Engineer: An arginine projects from a helix of our target, next to a phenylalanine and close to a stretch of loop. The target is PhoP, the bacterial alkaline phosphatase synthesis transcriptional regulatory protein, and the binder is a 64-residue minibinder.

The target sequence, possibly just one domain of the protein, is: MPKKILIIDDEVDLVETIKFRLESQGYQVETAYDGQEGLNKAKTIQPDLIILDVMMPKLDDYQVCRLLKFDVKFMHIKVLMLTARGQECDKNIGDDVRADAYMTKPFDGKVLLDKIAAMLKK

The starting binder is: SPSPEEEAKRRREAIMDGLLYEYQATYMEYRRKEAAGELSEEERREYRRRLREYVARNRELAAQ

The predicted pose of the binder on its target:
Amino acid sequence: MPKKILIIDDEVDLVETIKFRLESQGYQVETAYDGQEGLNKAKTIQPDLIILDVMMPKLDDYQVCRLLKFDVKFMHIKVLMLTARGQECDKNIGDDVRADAYMTKPFDGKVLLDKIAAMLKK
Amino acid sequence: SPSPEEEAKRRREAIMDGLLYEYQATYMEYRRKEAAGELSEEERREYRRRLREYVARNRELAAQ
């Protein structure tokens, strides 16, 4: 069965670009364009991995990760957070956020795919 | 050795990987300038044109 990935980001063009590249590798891809839609879909489809883009100035993306990772039904879902260059992400901000990995923008598709493959192996 | 078909696919994927990078870099520069108030209307139109081009090229490659 192909691995299932959910992309949560309000930037439609970026989501489409990432989706096409992931599908080219055989992943099943679902999309959500805000945090509430993303949370609902994560619970319904239970993806193997979520790509959660935090480039927006909203804090609801961190809340989505927190709500999933602090729930025993969903804490197994891998979360990759995409962060803007210059943000001191991870341990300084993420006291309550338990993302499995972070990736700083900009990145190319090969780097993204390698990270996802590594996360899904473990 | 890889077939011509496999080589073409790898080339398309490499181009798409670069387009993803260029889209992000361009978008981030656009947003930084917009937030700083450093963006003329002509510059805004040019950034949006470049971003649309990256998306259009990615769609074309994905359709092959």
């Amino acid at each position: 069965m192909p691995k299932k990935i959910l992309i949560i980001d309000d930037e439609v063009d970026l989501v489409e670009t990432i989706k096409f590249r992931l599908e080219s590798q055989g992943y099943q891809v679902e999309t959500a364009y805000d945090g509430q839609e993303g949370l609902n879909k994560a619970k319904t489809i239970q993806p193997d991995l979520i790509i959660l883009d935090v480039m927006m100035p909203k804090l609801d993306d961190y809340q989505v990760c927190r709500l999933l990772k602090f729930d025993v039904k969903f804490m197994h879902i891998k979360v990759l957070m995409l962060t803007a260059r210059g943000q001191e992400c991870d341990k300084n901000i993420g006291d309550d956020v338990r993302a499995d990995a972070y990736m700083t923008k900009p990145f190319d598709g090969k780097v993204l795919l390698d990270k996802i493959a590594a996360m899904l192996k473990k | 050795s890889p077939s011509p078909e496999e080589e073409a696919k790898r080339r398309r994927e490499a181009i798409m990987d670069g387009l993803l990078y260029e889209y992000q870099a361009t978008y981030m520069e656009y947003r930084r300038k917009e937030a700083a108030g450093e963006l003329s209307e002509e510059e805004r139109r040019e950034y949006r044109r470049r971003l649309r081009e990256y998306v259009a090229r990615n769609r074309e490659l994905a359709a092959q």

How do they meet?

Analyst: All structures and binding changes here are computed, and none has been checked by measurement. That arginine is target R21, which forms salt bridges with E13 and D17 on the binder's first helix. Further along that helix, binder Y21, Q24 and M28 lie against the target loop from K105 to D108, while binder Y23 and Y27 reach target E11. The binder's second helix meets target D13, E16 and F20.

Engineer: Does the D17T variant hold on to the target more tightly?

Analyst: Seemingly not; its predicted grip loosens sharply. Besides pairing with target R21, binder D17 rests against target G109 and K110 and hydrogen-bonds to their backbone. Threonine still touches G109 and hydrogen-bonds to R21, but the charge pairing and backbone bonds disappear. Binder E13 also loses its salt bridge to the arginine, and binder L20 leaves target I18. Disruption of this polar network is the likely cost.

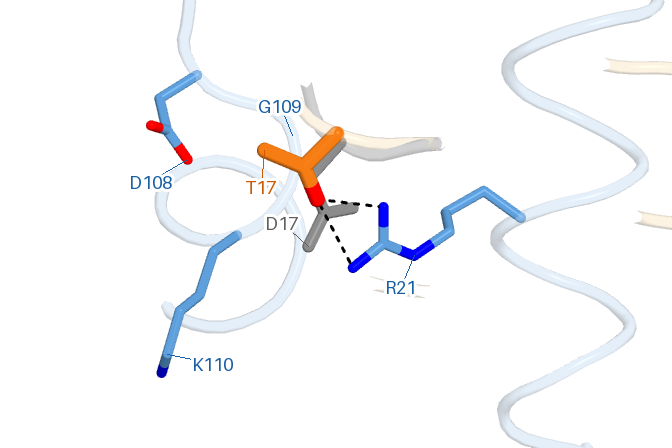
Binder replacement D17T, with the old side chain in gray, the new one in orange, and target R21, D108, G109 and K110 in blue. Only one of the repeated predictions is pictured each time, with dashes for its possible hydrogen bonds; a bond that most other predictions lack is treated as absent in the text.

Engineer: Can I order D17E without worrying about losing binding?

Analyst: No, binding likely drops a long way. Glutamate keeps the negative charge but is a methylene longer. Its modelled position is too uncertain to say which contacts survive. One plausible reading is that the space between target R21 and the G109 and K110 backbone suits aspartate's shorter reach, so charge alone is not enough.

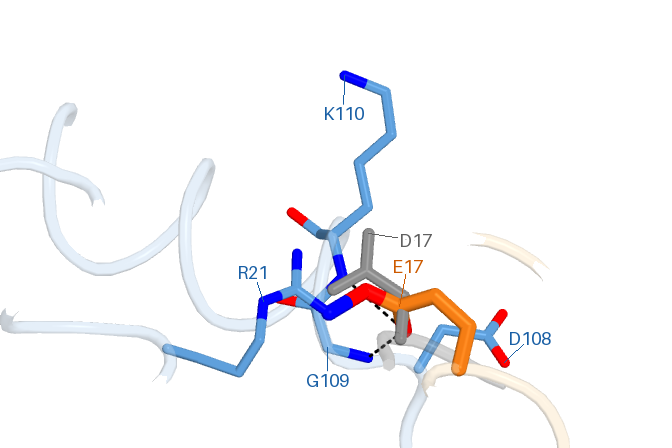
Binder replacement D17E, shown with target R21, D108, G109 and K110.

Engineer: Report the expected binding outcome of N58T relative to the best design so far.

Analyst: Likely comparable, so the starting design stays. Binder N58, on the second helix, only grazes target T17 and F20. Threonine settles against target T17 and binder R59 gains contact with target F20, while binder E13 loses a hydrogen bond to target Q25. These small shifts appear to add up to little.

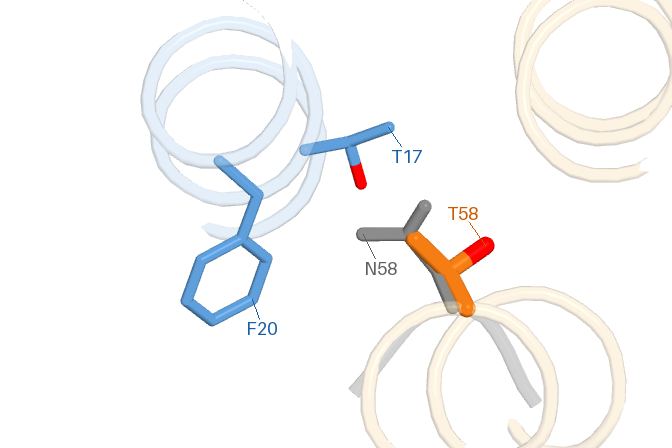
Binder replacement N58T, shown with target T17 and F20.

Engineer: Would D17R strengthen how the binder grips the target?

Analyst: No, it is predicted to weaken the grip greatly. The new arginine finds a salt bridge with target D108 and touches target K110, but gives up aspartate's backbone hydrogen bonds and its pairing with target R21. Binder E13 and L20 lose contacts too. A long, positive side chain probably fits poorly beside the target's own arginine.

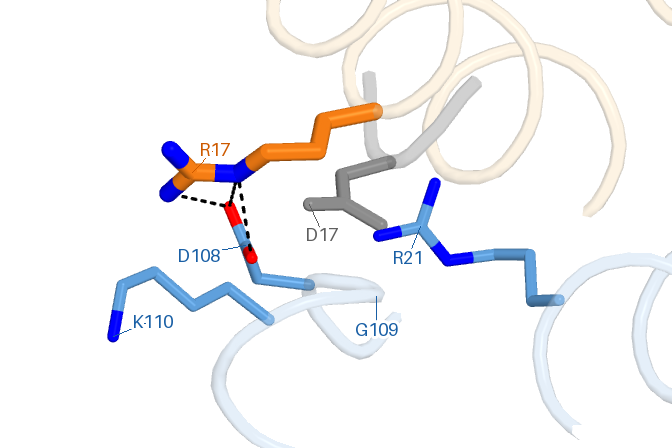
Binder replacement D17R, shown with target R21, D108, G109 and K110.

Engineer: Would the binder bind better or worse after N58F?

Analyst: Better, by prediction, and N58F is carried forward. Where asparagine hardly reached the target helix, phenylalanine lies against target T17, F20 and R21. A broad nonpolar ring can cover a methyl group, another ring and an arginine's carbon chain, which probably explains the gain. It comes despite binder L20 losing target T17 and F107, binder E13 losing its bond to target Q25, and binder D17 now sitting near the similarly charged target D108.

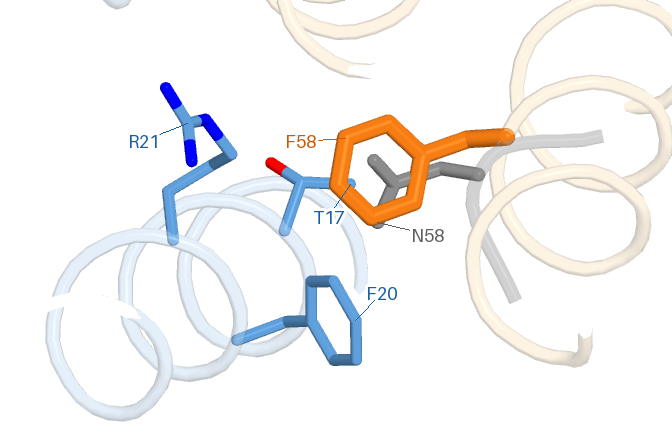
Binder replacement N58F, shown with target T17, F20 and R21.

Engineer: True or false: P2L would boost the binder's affinity for the target.

Analyst: False; computed affinity stays level with the N58F design. Binder position 2 is in a loop at the start of the chain, where neither proline nor leucine makes lasting contact with the target.

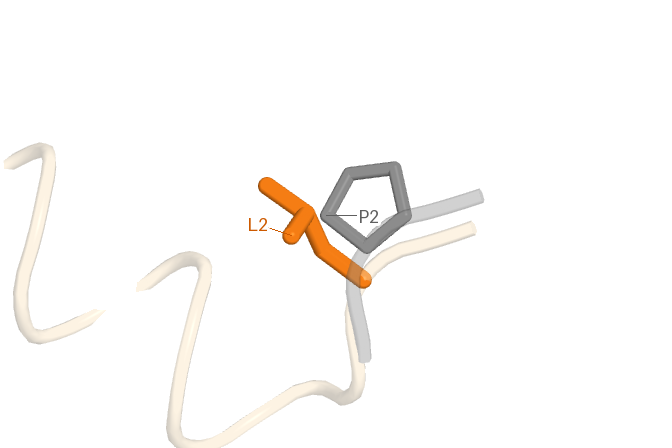
Binder replacement P2L, with no target residue near enough to draw.

Engineer: Does the E22L variant hold the target more tightly?

Analyst: Seemingly not; its modelled grip stays similar. Binder position 22 is on the first helix between interface residues, yet neither glutamate nor leucine steadily engages the target. The added nonpolar surface presumably has nothing there to cover.

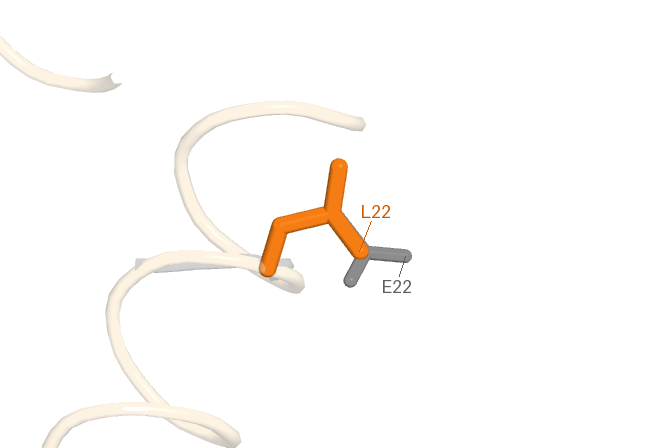
Binder replacement E22L, with no target residue close enough to show.

Engineer: Can I order Q24M without risking binding?

Analyst: Yes, binding is expected to hold steady, though the replacement is not kept. Binder Q24 nestles against target L14, P106 and F107 and hydrogen-bonds to the F107 backbone. Methionine gives up that bond, keeps those neighbours and adds target K105. The close approach of binder D17 to target D108 also goes. Extra nonpolar contact may offset the missing bond.

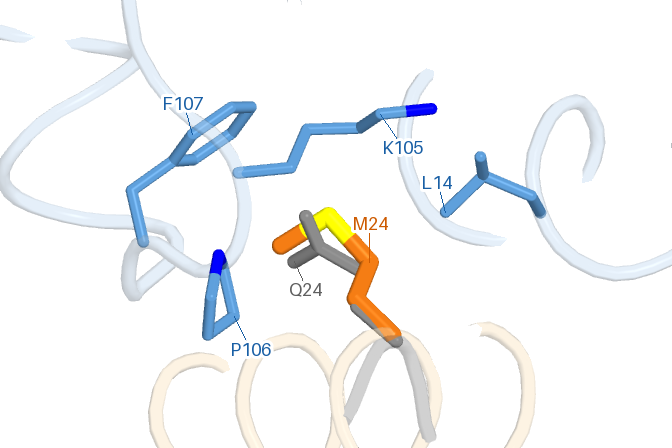
Binder replacement Q24M, shown with target L14, K105, P106 and F107.

Engineer: What is the expected outcome of F58H relative to the best design so far?

Analyst: Binding is likely impaired, so phenylalanine stays. Histidine retains contact with target T17 but loses target F20 and R21, and binder L20 regaining target T17 does not appear to compensate. A smaller, more polar ring seems less able to cover this patch.

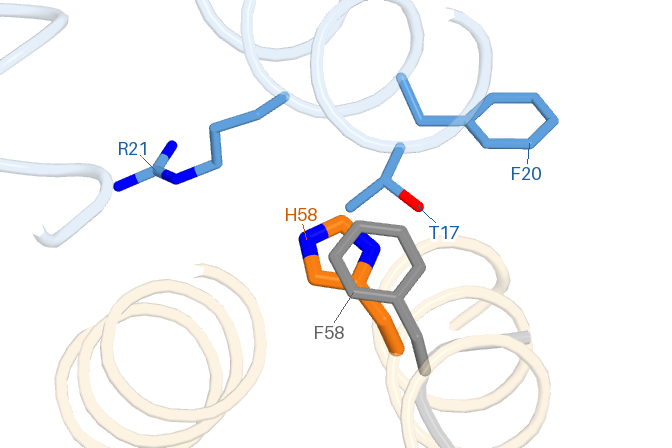
Binder replacement F58H, shown with target T17, F20 and R21.

Engineer: Would E13Y strengthen the binder's grip?

Analyst: No, predicted binding stays roughly where it was. Binder position 13 trades its salt bridge with target R21 for a ring lying along target F20, R21 and S24, while binder F58 loses touch with that arginine. It looks like an even exchange, and glutamate remains.

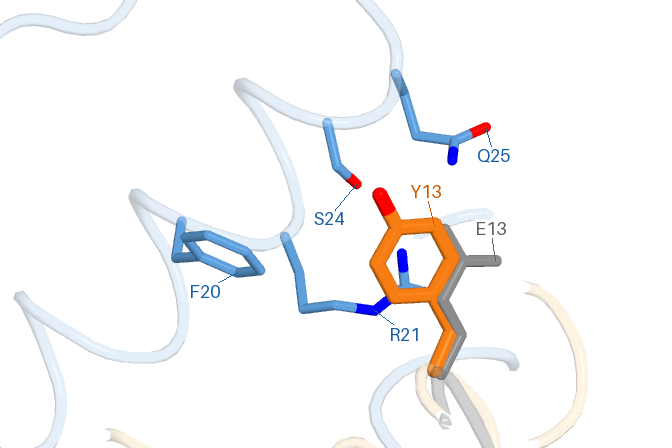
Binder replacement E13Y, shown with target F20, R21, S24 and Q25.

Engineer: Would binding be better or worse after Y21H?

Analyst: Neither, it is expected to be similar. Tyrosine and histidine at binder position 21 both rest on target P106, F107 and D108. The smaller ring apparently covers enough of this loop.

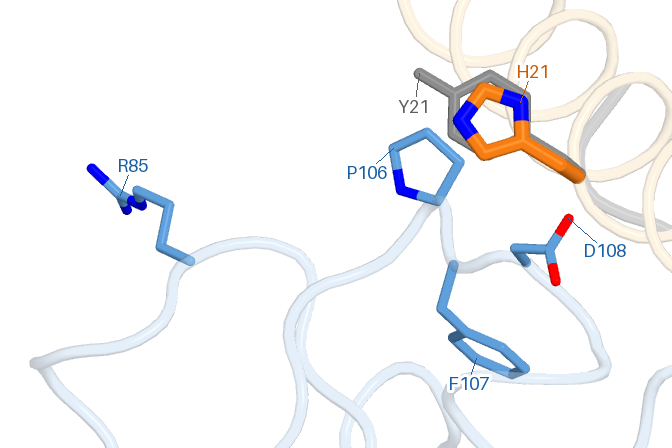
Binder replacement Y21H, shown with target R85, P106, F107 and D108.

Engineer: True or false: R48Q would raise affinity.

Analyst: False; predicted affinity stays level. The replacement removes a positive charge from the binder's second helix, at a position where neither side chain has a persistent partner on the target.

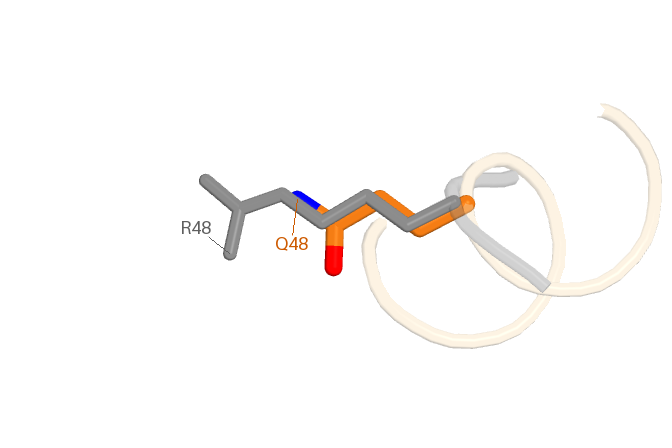
Binder replacement R48Q, with no target residue within drawing range.

Engineer: Does the Y21F variant hold on more tightly?

Analyst: Seemingly not; the computed grip is much the same. Phenylalanine preserves tyrosine's contacts with target P106, F107 and D108. Together with the histidine variant, this suggests that the ring supplies the contact and the hydroxyl is dispensable. The best design so far still carries only N58F.

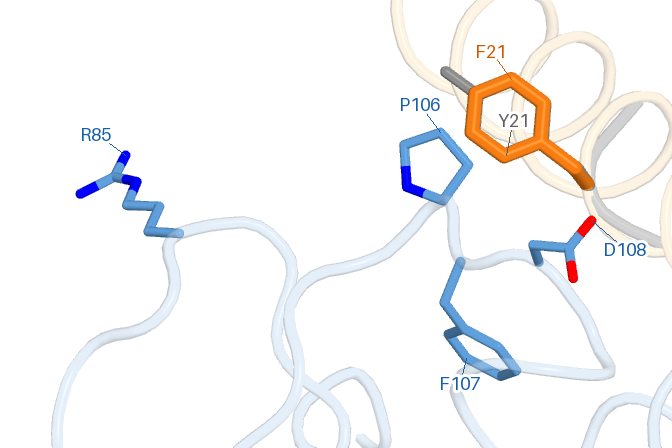
Binder replacement Y21F, shown with target R85, P106, F107 and D108.

Engineer: Can I order D17L and count on keeping binding?

Analyst: No, binding is predicted to fall steeply. Leucine branches much as aspartate does and still touches target R21 and G109, but the salt bridge and hydrogen bonds vanish. Nearby, binder L20 shifts from target I18 to T17, binder Y21 loses target D108, and binder Q24 loses target L14. Similar shape evidently cannot stand in for the carboxylate, even with the possible repulsion from target D108 removed.

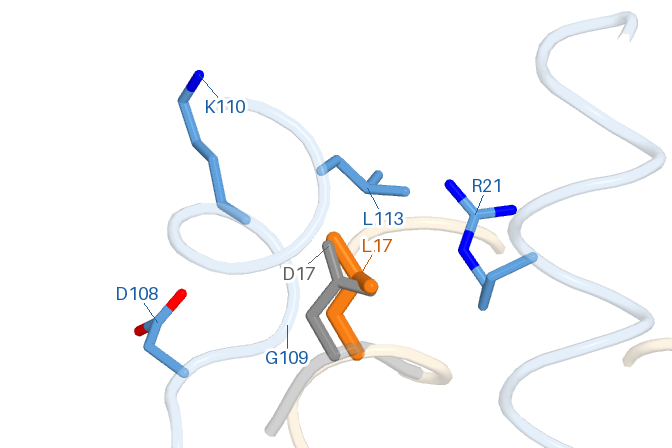
Binder replacement D17L, shown with target R21, D108, G109, K110 and L113.

Engineer: Report the expected outcome of D17T now that the best design so far carries N58F.

Analyst: Likely much impaired, as before. Of aspartate's network, threonine is left with just a hydrogen bond to target R21. Binder E13 again loses that arginine, and binder L20 again loses target I18. The phenylalanine on the second helix does not seem to make the aspartate any less necessary.

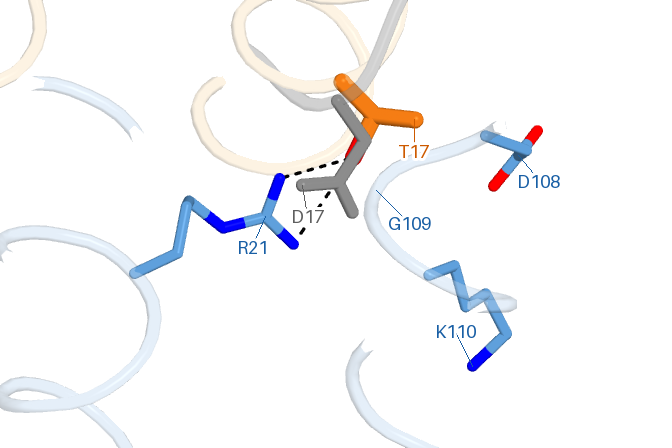
Binder replacement D17T in the N58F design, shown with target R21, D108, G109 and K110.

Engineer: Would M16Q strengthen the grip on the target?

Analyst: No, modelled binding stays about where it was, and methionine is retained. Binder M16, on the first helix, leans on target F20 and R21, whereas glutamine keeps only F20. The lost contact may matter little because binder E13, D17 and F58 still surround the arginine.

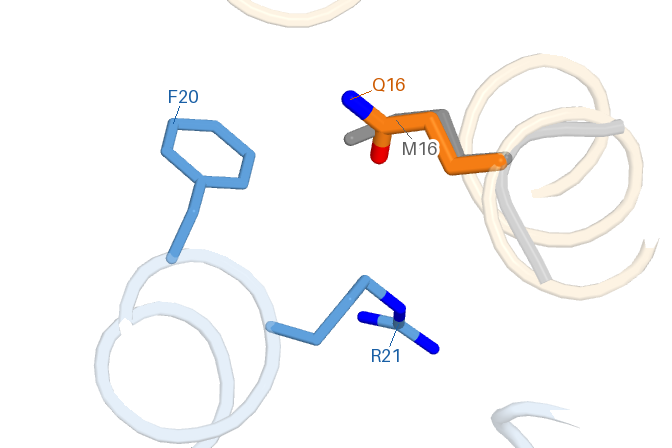
Binder replacement M16Q, shown with target F20 and R21.

Engineer: Would the binder do better or worse after L20I?

Analyst: Better, according to the prediction, so L20I is carried forward with N58F. In the N58F design, binder L20 on the first helix touches target I18. Isoleucine meets target T17 and G109 instead. It has the same size and nonpolar character but branches nearer the backbone, which may fit the space between those target residues more snugly. The contacts alone do not settle why this trade helps.

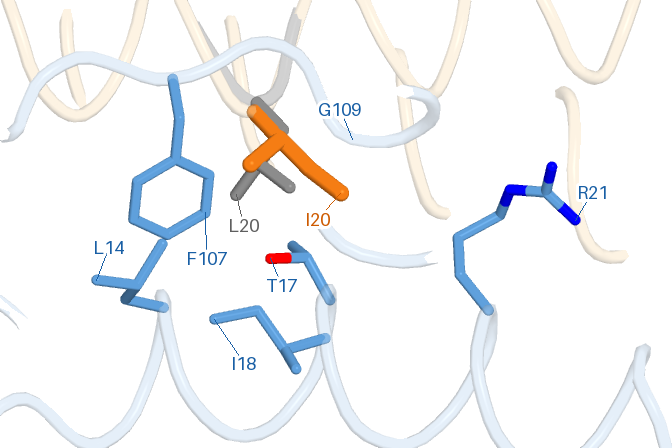
Binder replacement L20I, shown with target L14, T17, I18, R21, F107 and G109.

Engineer: True or false: F58L would boost affinity.

Analyst: False; predicted affinity goes far down. Leucine reaches target T17 but not F20 or R21. Binder I20 also moves off target T17 and G109 onto R21. Binder R59 picks up target F20 and binder D17 no longer crowds target D108, apparently without making up the loss. Being nonpolar seems insufficient at binder position 58, where only phenylalanine, among the residues tried, spans the whole patch.

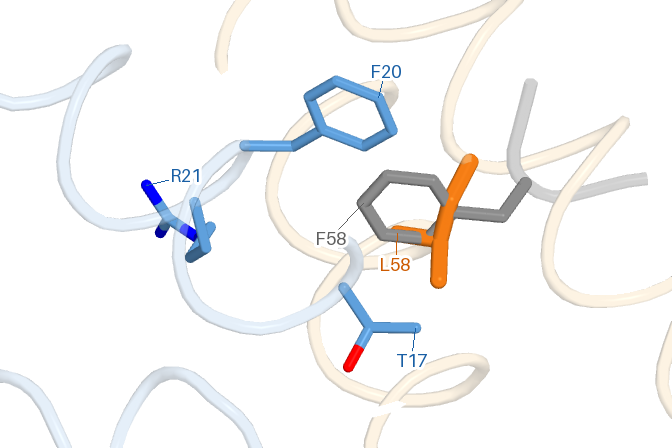
Binder replacement F58L, shown with target T17, F20 and R21.

Engineer: Does the Y27D variant hold on to the target more tightly?

Analyst: Seemingly not; its predicted grip stays similar, and tyrosine remains. Binder Y27, on the first helix, touches and hydrogen-bonds to target E11. Aspartate loses those contacts and puts a negative charge near that glutamate, but binder R31 forms a new salt bridge with it, which may cancel the penalty.

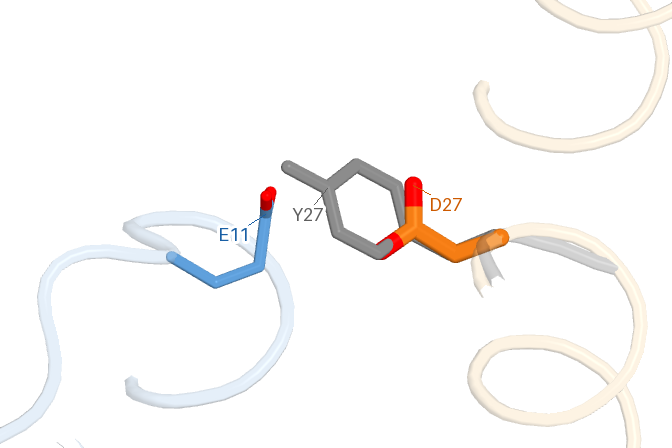
Binder replacement Y27D, shown with target E11.

Engineer: Which design comes out best overall?

Analyst: L20I+N58F, which is predicted to bind far better than the start and has a confidently modelled interface.

Its sequence is: SPSPEEEAKRRREAIMDGLIYEYQATYMEYRRKEAAGELSEEERREYRRRLREYVARFRELAAQ

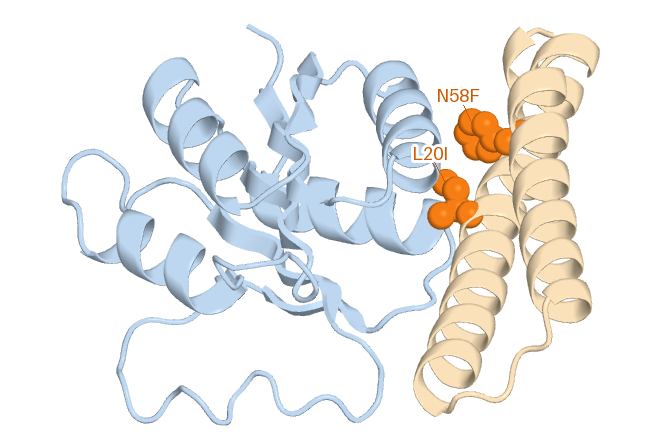
The whole final complex, with the target in pale blue, the binder in pale orange, and the changed binder side chains I20 and F58 as orange spheres.

Engineer: What does this target want from a binder?

Analyst: The predictions favor a short acidic side chain at target R21, with well-fitted nonpolar residues around it. That means aspartate at binder position 17, linking the arginine to the target backbone at G109 and K110. It means phenylalanine at binder position 58, broad enough to cover target T17, F20 and R21, and isoleucine rather than leucine at binder position 20.

The rest of the interface looks more forgiving. Binder position 21 accepts tyrosine, phenylalanine or histidine against the target loop, and position 24 accepts glutamine or methionine. Binder positions 13, 16 and 27 each tolerate the replacement tried. Binder Y23, A25, M28, V55, R59 and A62 also touch the target, but their preferences are untested.

The predictions argue against lengthening, neutralizing or reversing the charge of binder D17, and against shrinking binder F58 to histidine or leucine. They show no gain from the replacements at binder positions 2, 22 and 48, which lack steady contact with the target.